The target was a DUF4404 family protein from Chromatiales.

Target sequence: MPTTSREEMEALLAKLRREVADAGELSASQRARIDALQAQIEDRVAAADDQHAETLREQLREHIDEFQRSHPTMTLVLGRILDHLNKMGI

Starting minibinder sequence: SDSESNRRRMFRFLQKQIPEMLKEENLDEAEKLIESFREIYPEFDDDDEFKDFYKDIMKKIKRARRRQ

Folding the sequences together gives this model.
């Protein structure tokens, strides 16, 4: 797998972290779930394995649906991350 | 593909969200969101539907700022 795709994903994860840090009105539970999601995405990208791949995509879709109205920029970032995971055949 | 379908879904989300922000007069947030979309999904700069949408939205934002 080319390193360019990994670099793009790492940039998206950094942008996600910034959006979470700047977000208003995130509950402690929401923040914990997003942090866990970020860690799972990082593990998937680093290891390039299929373990939990469909669960990860499902969680991304759920977070996208949850945050559309209140956190539109975060929604765009999550959508792009999902796009990259789909392109990687995960 | 799922990736292409997902990119289209995000554009449709933008098309829904931006007009609502304009109705609420959240002009700065609308501009930030459409520019964030361009940064995150740069392939849409070559998409005719997005180009038309971008022109229309920026025109509406500019007009709304003059009226305030």
């Amino acid at each position: 797998m080319p390193t360019t795709s990994r670099e793009e994903m790492e940039a998206l994860l950094a942008k996600l972290r910034r959006e979470v840090a700047d977000a208003g009105e995130l509950s402690a539970s929401q923040r914990a779930r997003i942090d866990a999601l970020q860690a799972q995405i990082e593990d998937r990208v680093a290891a390039a394995d299929d373990q939990h791949a469909e669960t990860l995509r499902e969680q991304l879709r759920e977070h996208i649906d949850e945050f559309q109205r209140s956190h539109p920029t975060m929604t765009l970032v999550l959508g792009r991350i999902l796009d990259h995971l789909n392109k990687m055949g995960i | 593909s799922d990736s292409e379908s997902n990119r289209r879904r995000m554009f449709r989300f933008l098309q829904k969200q931006i007009p609502e922000m304009l109705k609420e007069e959240n002009l700065d947030e609308a501009e930030k969101l459409i520019e964030s979309f361009r940064e995150i999904y740069p392939e849409f700069d070559d998409d005719d539907e997005f180009k038309d949408f971008y022109k229309d939205i920026m025109k509406k934002i500019k007009r709304a700022r003059r009226r305030q």

All structures and changes in binding described here came from computational prediction, and none was measured.

Round 1 combined S3Y, I40D and E43I, and scored far below the starting design, which served as the reference until a variant surpassed it. Ile40, in the binder's second helix, had rested against target Lys15, Leu76, Val77 and Arg80. Aspartate reached only Arg80, and its new salt bridge probably did not repay the lost nonpolar packing. Binder Ile43 gave up a salt bridge to Arg80, while Tyr3 traded hydrogen bonds to target Asp83 for packing.

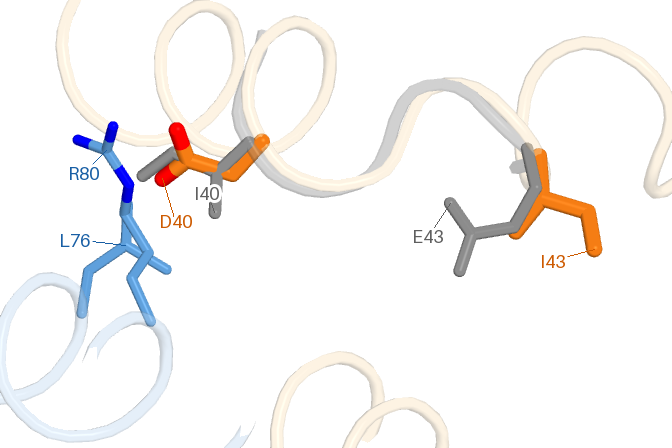
I40D and E43I near target Leu76 and Arg80, with the old binder laid onto the new pose, old side chains gray, new ones orange and target residues blue. Here and below, any dashes link polar atoms that lie close in one sampled model; the discussion ignores those that don't recur across predictions.

In round 2, N6R, E24F and F37Y also scored far below the reference. In the binder's first helix, Asn6 had hydrogen-bonded to the backbone of target Gly79. Arginine instead paired with target Asp83 but approached Arg61, whose like charge may have repelled it. Binder Tyr37 preserved the contact with target Leu76, and position 24 had no steady partner before or after.

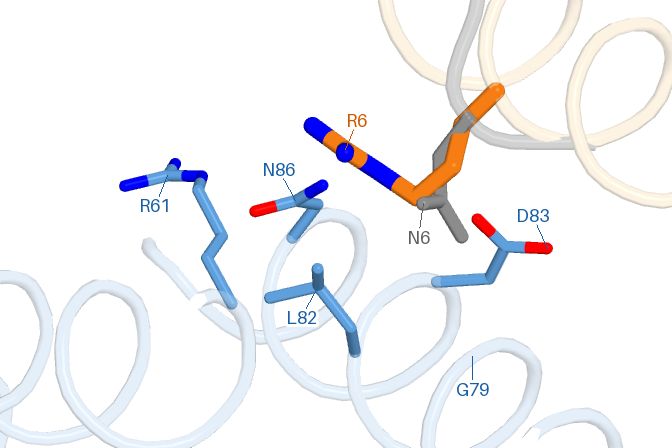
N6R among target Arg61, Gly79, Leu82, Asp83 and Asn86.

The substitutions of round 3, L33Q and I40V, put the score far below the reference. Leu33, in the second helix, had covered target Pro72, Thr73 and Leu76, whereas glutamine retained only Pro72. Binder Val40 kept the partners of isoleucine with a smaller side chain. Both changes plausibly thinned the hydrophobic cover around target Leu76, though their effects could not be separated.

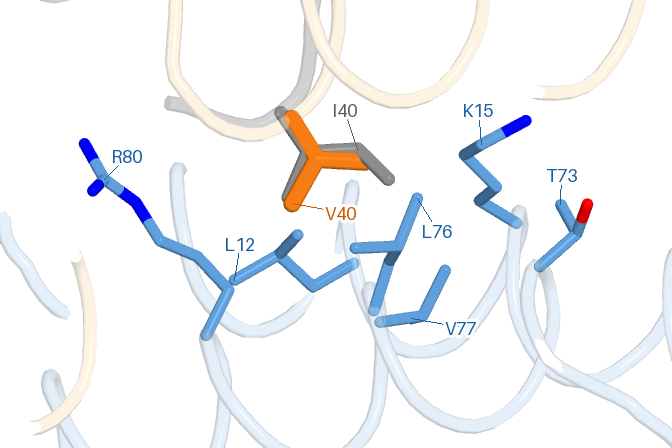
I40V beside target Lys15, Leu76, Val77 and Arg80.

Round 4 paired L33Q with E39T and scored below the reference. Binder Gln33 now formed a hydrogen bond to target Thr73 but again lost Leu76. Because binder Glu39 had only grazed target Lys15, the missing leucine seemed the likelier cause.

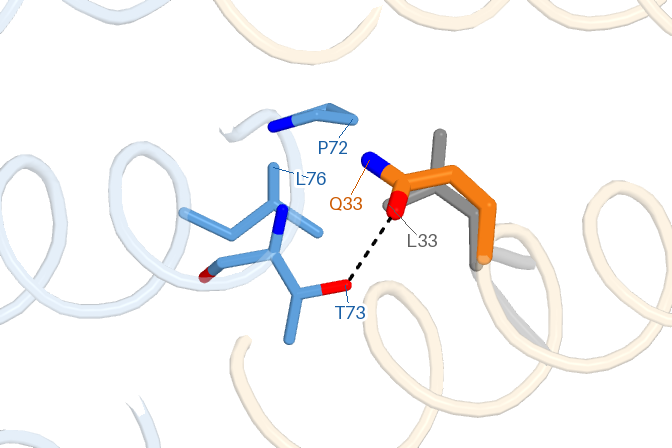
L33Q beside target Pro72, Thr73 and Leu76.

With M10F, F13Q and Y41H, round 5 scored far below the reference. Binder Met10 and Phe13, in the first helix, and Tyr41, in a loop, had all converged on target Leu76. The variant could not be placed reliably on the target, so its contacts offered no explanation.

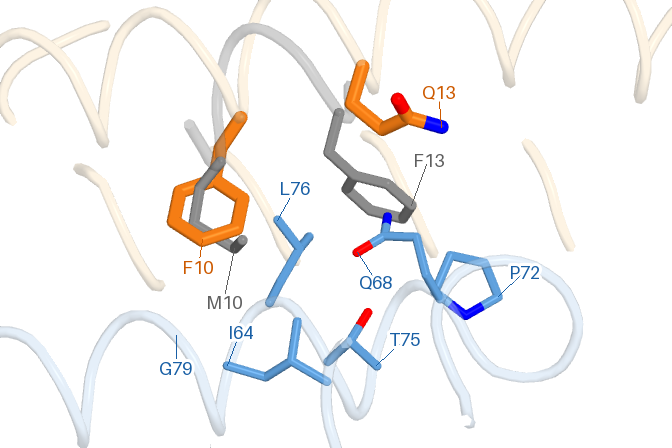
M10F and F13Q with target Gln68, Pro72, Thr75, Leu76 and Gly79.

Round 6 introduced D2V, N6E and L33Q, which together scored below the reference. Binder Val2 settled against target Asn86, and Glu6 formed a salt bridge with target Arg61. Binder Gln33 hydrogen-bonded to target Pro72 and Thr73 but once more left Leu76, suggesting that polar bonds were a poor replacement for leucine on this largely nonpolar patch.

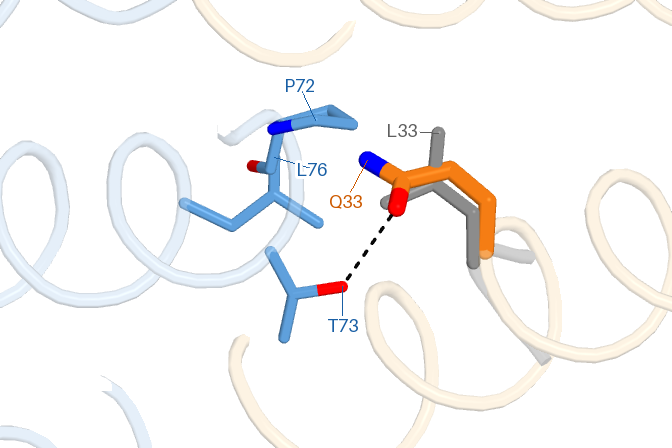
L33Q with target Pro72, Thr73 and Leu76.

R7S, Y41H and E43A scored far below the reference in round 7. Binder Arg7 and Glu43 had formed salt bridges with target Asp83 and Arg80, respectively, which neutral side chains could not maintain. Binder Tyr41 had lain against target Leu76 and Arg80 and bonded to their backbone. The smaller, more polar histidine merely brushed Arg80, so this side of the interface probably loosened.

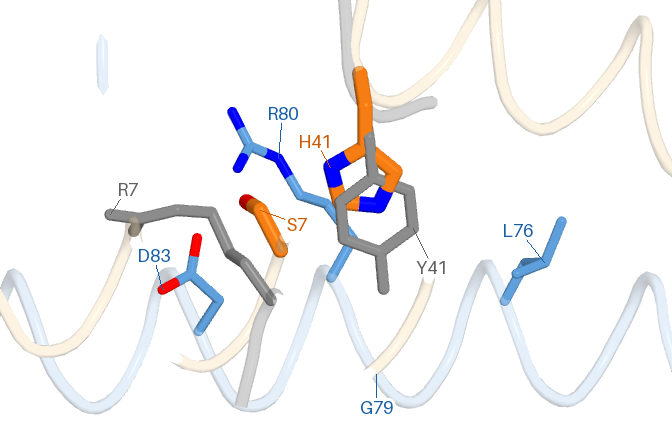
Y41H and R7S near target Leu76, Gly79, Arg80 and Asp83.

Round 8 tried R7K, F37L and E39W, and the score fell below the reference. Binder Lys7 conserved the charge but hardly reached target Asp83. In the second helix, Leu37 still met target Leu76, and Trp39 added packing against target Ala11 and Lys15. These mixed gains and losses singled out no cause.

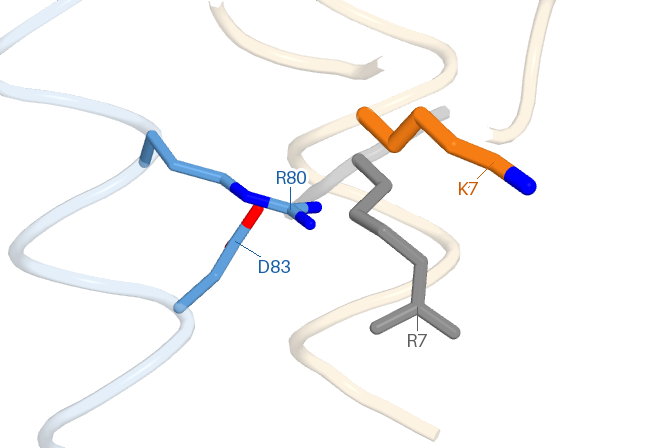
R7K near target Arg80 and Asp83.

In round 9, the variant carrying R7L, F37S and E43L scored below the reference. Neither new leucine held a target contact, so the salt bridges from both positions vanished. Serine was also too short to reproduce the packing of binder Phe37 on target Leu76, and may have left a gap there.

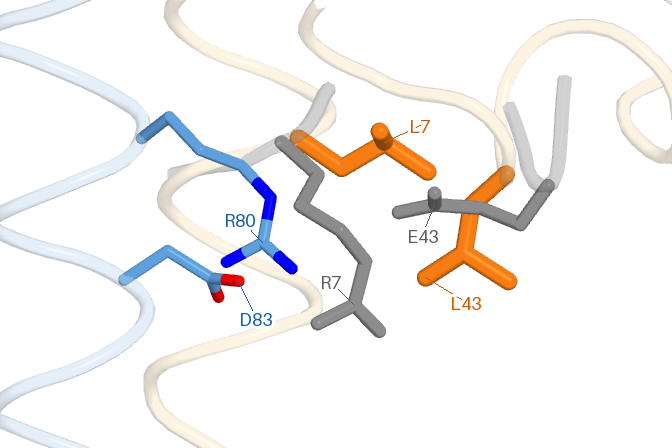
R7L and E43L near target Arg80 and Asp83.

Round 10 combined S3D, N6L and K32Y, scored above the reference and took its place. Binder Leu6 exchanged a backbone hydrogen bond for packing against target Leu82 and Asp83, bringing two leucines together. In the second helix, Lys32 had lacked a steady partner, but tyrosine lay against target Glu19 and Thr73 and hydrogen-bonded to Lys15 and Glu19. A ring tipped with a hydroxyl plausibly suited that polar surface. Either gain could have outweighed the bonds to target Asp83 lost at binder position 3.

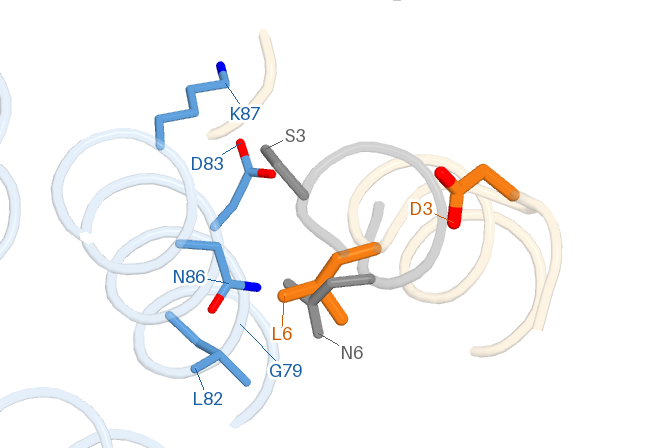
N6L and S3D near target Gly79, Leu82, Asp83, Asn86 and Lys87.

Round 11 added R7V, M10I and I40N and scored below the new reference. Binder Val7 lost touch with target Asp83. Met10 had fitted against target Leu76 and Gly79, which the branched, less flexible isoleucine only skimmed. Binder Asn40 kept Leu76 and a backbone hydrogen bond to Arg80 but no longer packed against target Val77 or Arg80, again suggesting that this site needed a substantial nonpolar side chain.

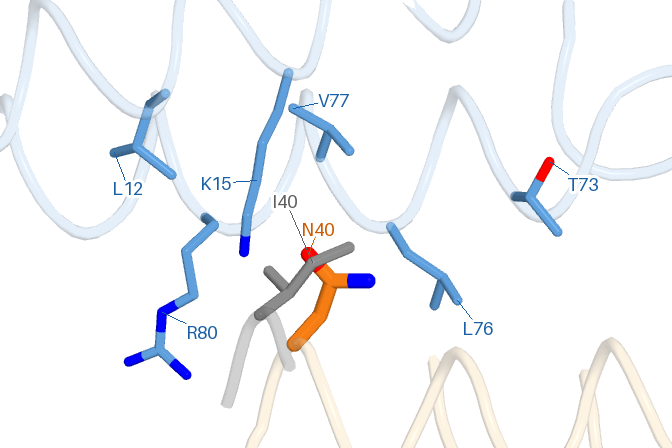
I40N beside target Leu76, Val77 and Arg80.

For R7L, F13R and Y41H in round 12, the score was far below the reference. Binder Phe13 had spanned target Gln68, Pro72, Thr75 and Leu76. Arginine bonded to target Asp65 and Gln68 but abandoned the rest of that surface, and binder His41 lost Leu76 as well. Since Leu7 still touched target Asp83, the lost aromatic packing was the likelier explanation.

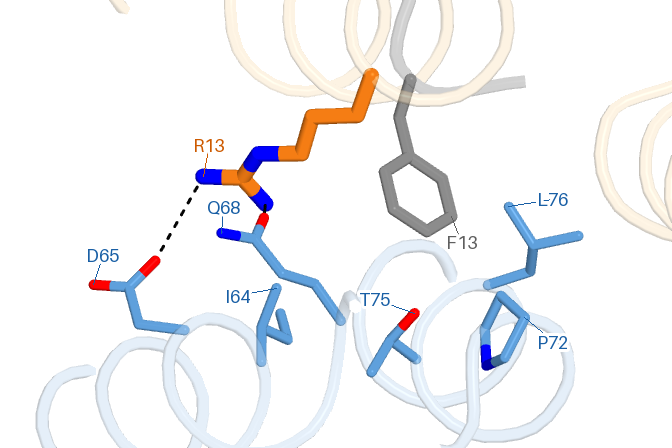
F13R among target Asp65, Gln68, Pro72, Thr75 and Leu76.

Round 13 changed the same positions with R7A, F13Y and Y41F, scored above the reference and was carried forward. Binder Tyr13 retained all the packing of phenylalanine and added a hydrogen bond to the backbone of target Gln68, a plausible source of the gain. Binder Phe41 stayed against target Leu76 and Arg80 without the former hydrogen bonds, implying that the ring mattered more than its hydroxyl. Ala7 made little contact, but removing arginine may have eased repulsion from target Arg80 and Lys87.

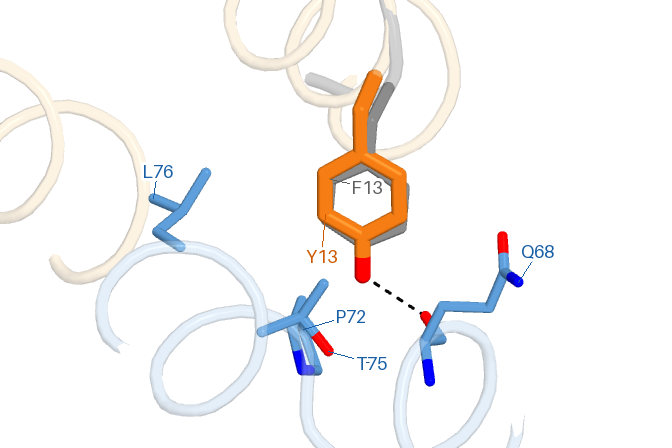
F13Y among target Gln68, Pro72, Thr75 and Leu76.

L6F, Y32N and E39R, the substitutions of round 14, scored below the reference. Binder Phe6 extended its packing to target Ile64 and Gly79. However, Asn32 lost the hydrogen bonds to target Lys15 and Glu19 and scarcely met Thr73, while Arg39 forfeited the salt bridges of glutamate to target Lys15 and Arg18. These losses along the binder's second helix probably outweighed any benefit from the larger ring.

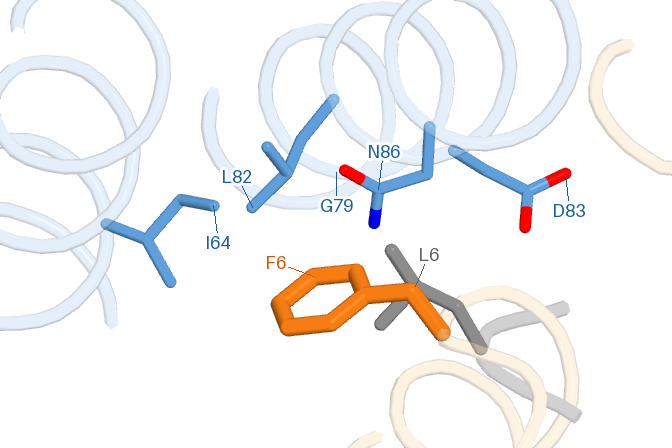
L6F among target Ile64, Gly79, Leu82, Asp83 and Asn86.

In round 15, S36T and E43L scored above the reference, and both were kept. In the second helix, Ser36 had hydrogen-bonded to target Lys15, whereas threonine, with its extra methyl group, packed against Thr73. Leu43, in the third helix, gave up the salt bridge to target Arg80 and found no new partner, so that bridge appeared dispensable. Binder Ile40 also gained target Leu12 as Phe41 slipped off Leu76, leaving the source of the improvement uncertain.

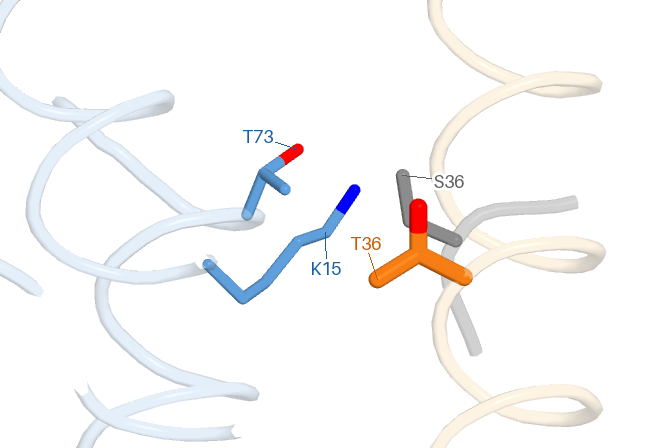
S36T beside target Lys15 and Thr73.

Round 16 introduced Y32E, T36W and F37W and scored far below the reference. The original binder residues had engaged target Lys15, Glu19, Thr73 and Leu76, and no dependable arrangement emerged for the variant. Crowding by the tryptophans or repulsion between glutamate and target Glu19 was conceivable, but could not be checked against contacts.

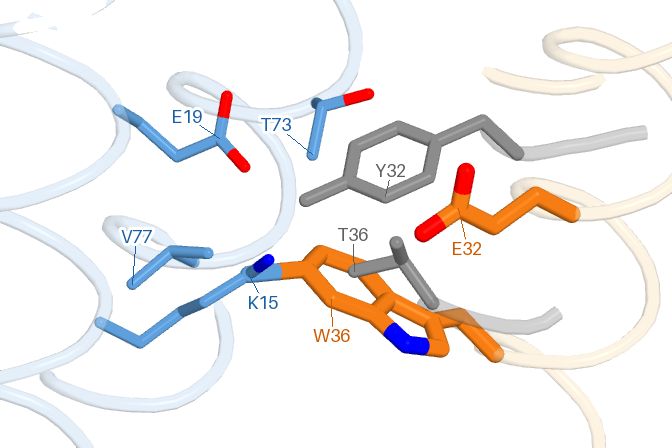
T36W and Y32E with target Lys15, Glu19, Thr73 and Val77.

With L6Q, L14R and M21F, round 17 likewise scored far below the reference. Along the binder's first helix, Leu6 had contacted target Leu82 and Asp83, Leu14 had grazed Leu76, and Met21 had met Pro72. The predicted complex was too uncertain to interpret, although a charge in place of Leu14 might have disturbed the binder's own fold.

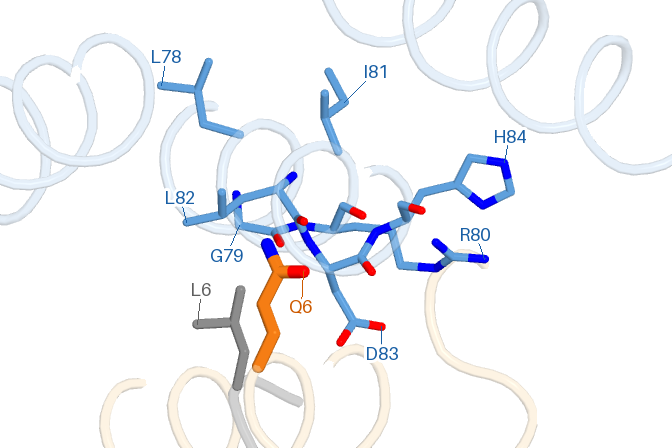
L6Q near target Gly79, Leu82 and Asp83, with the variant laid onto the earlier design's pose.

The best design was therefore that of round 15, which scored far above the start and had a confidently predicted interface. It carried S3D, N6L, R7A, F13Y, K32Y, S36T, Y41F and E43L.

Final sequence: SDDESLARRMFRYLQKQIPEMLKEENLDEAEYLIETFREIFPLFDDDDEFKDFYKDIMKKIKRARRRQ

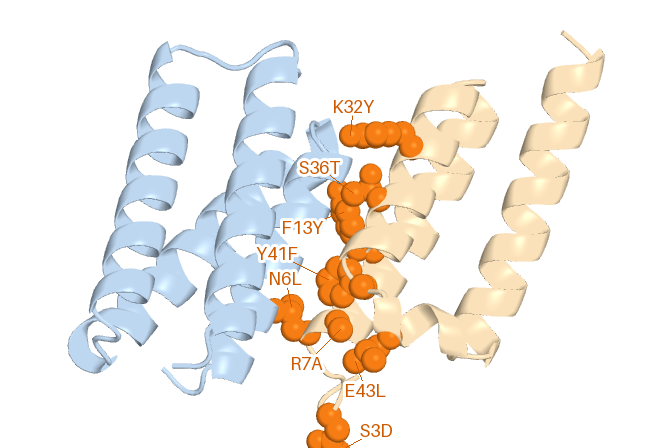
The whole final complex, with the target pale blue, the binder pale orange and side chains that differ from the start as orange spheres.

Overall, the predictions favored a binder that covered the target helix around Pro72, Thr73, Leu76 and Val77 with nonpolar side chains: flexible Met10, aliphatic Leu33 and Ile40, and aromatic Phe37. Around that center they favored Leu6 against target Leu82, Thr36 against Thr73 and a six-membered ring at binder position 41 against Arg80. Tyrosine suited binder positions 13 and 32, where it combined packing with hydrogen bonds, to target Gln68 in the first case and to Lys15 and Glu19 in the second.

The predictions disfavored variants with polar replacements at binder positions 33 and 40, a nonaromatic residue at 13, histidine at 41, short polar residues in place of Tyr32, or tryptophans at both 36 and 37. Salt bridges from positions 7 and 43 were expendable, and new ones did not rescue variants that had lost central packing. Because substitutions were always tested in groups, these preferences remained inferences, but predicted binding was best when polar bonds were added around an intact hydrophobic center.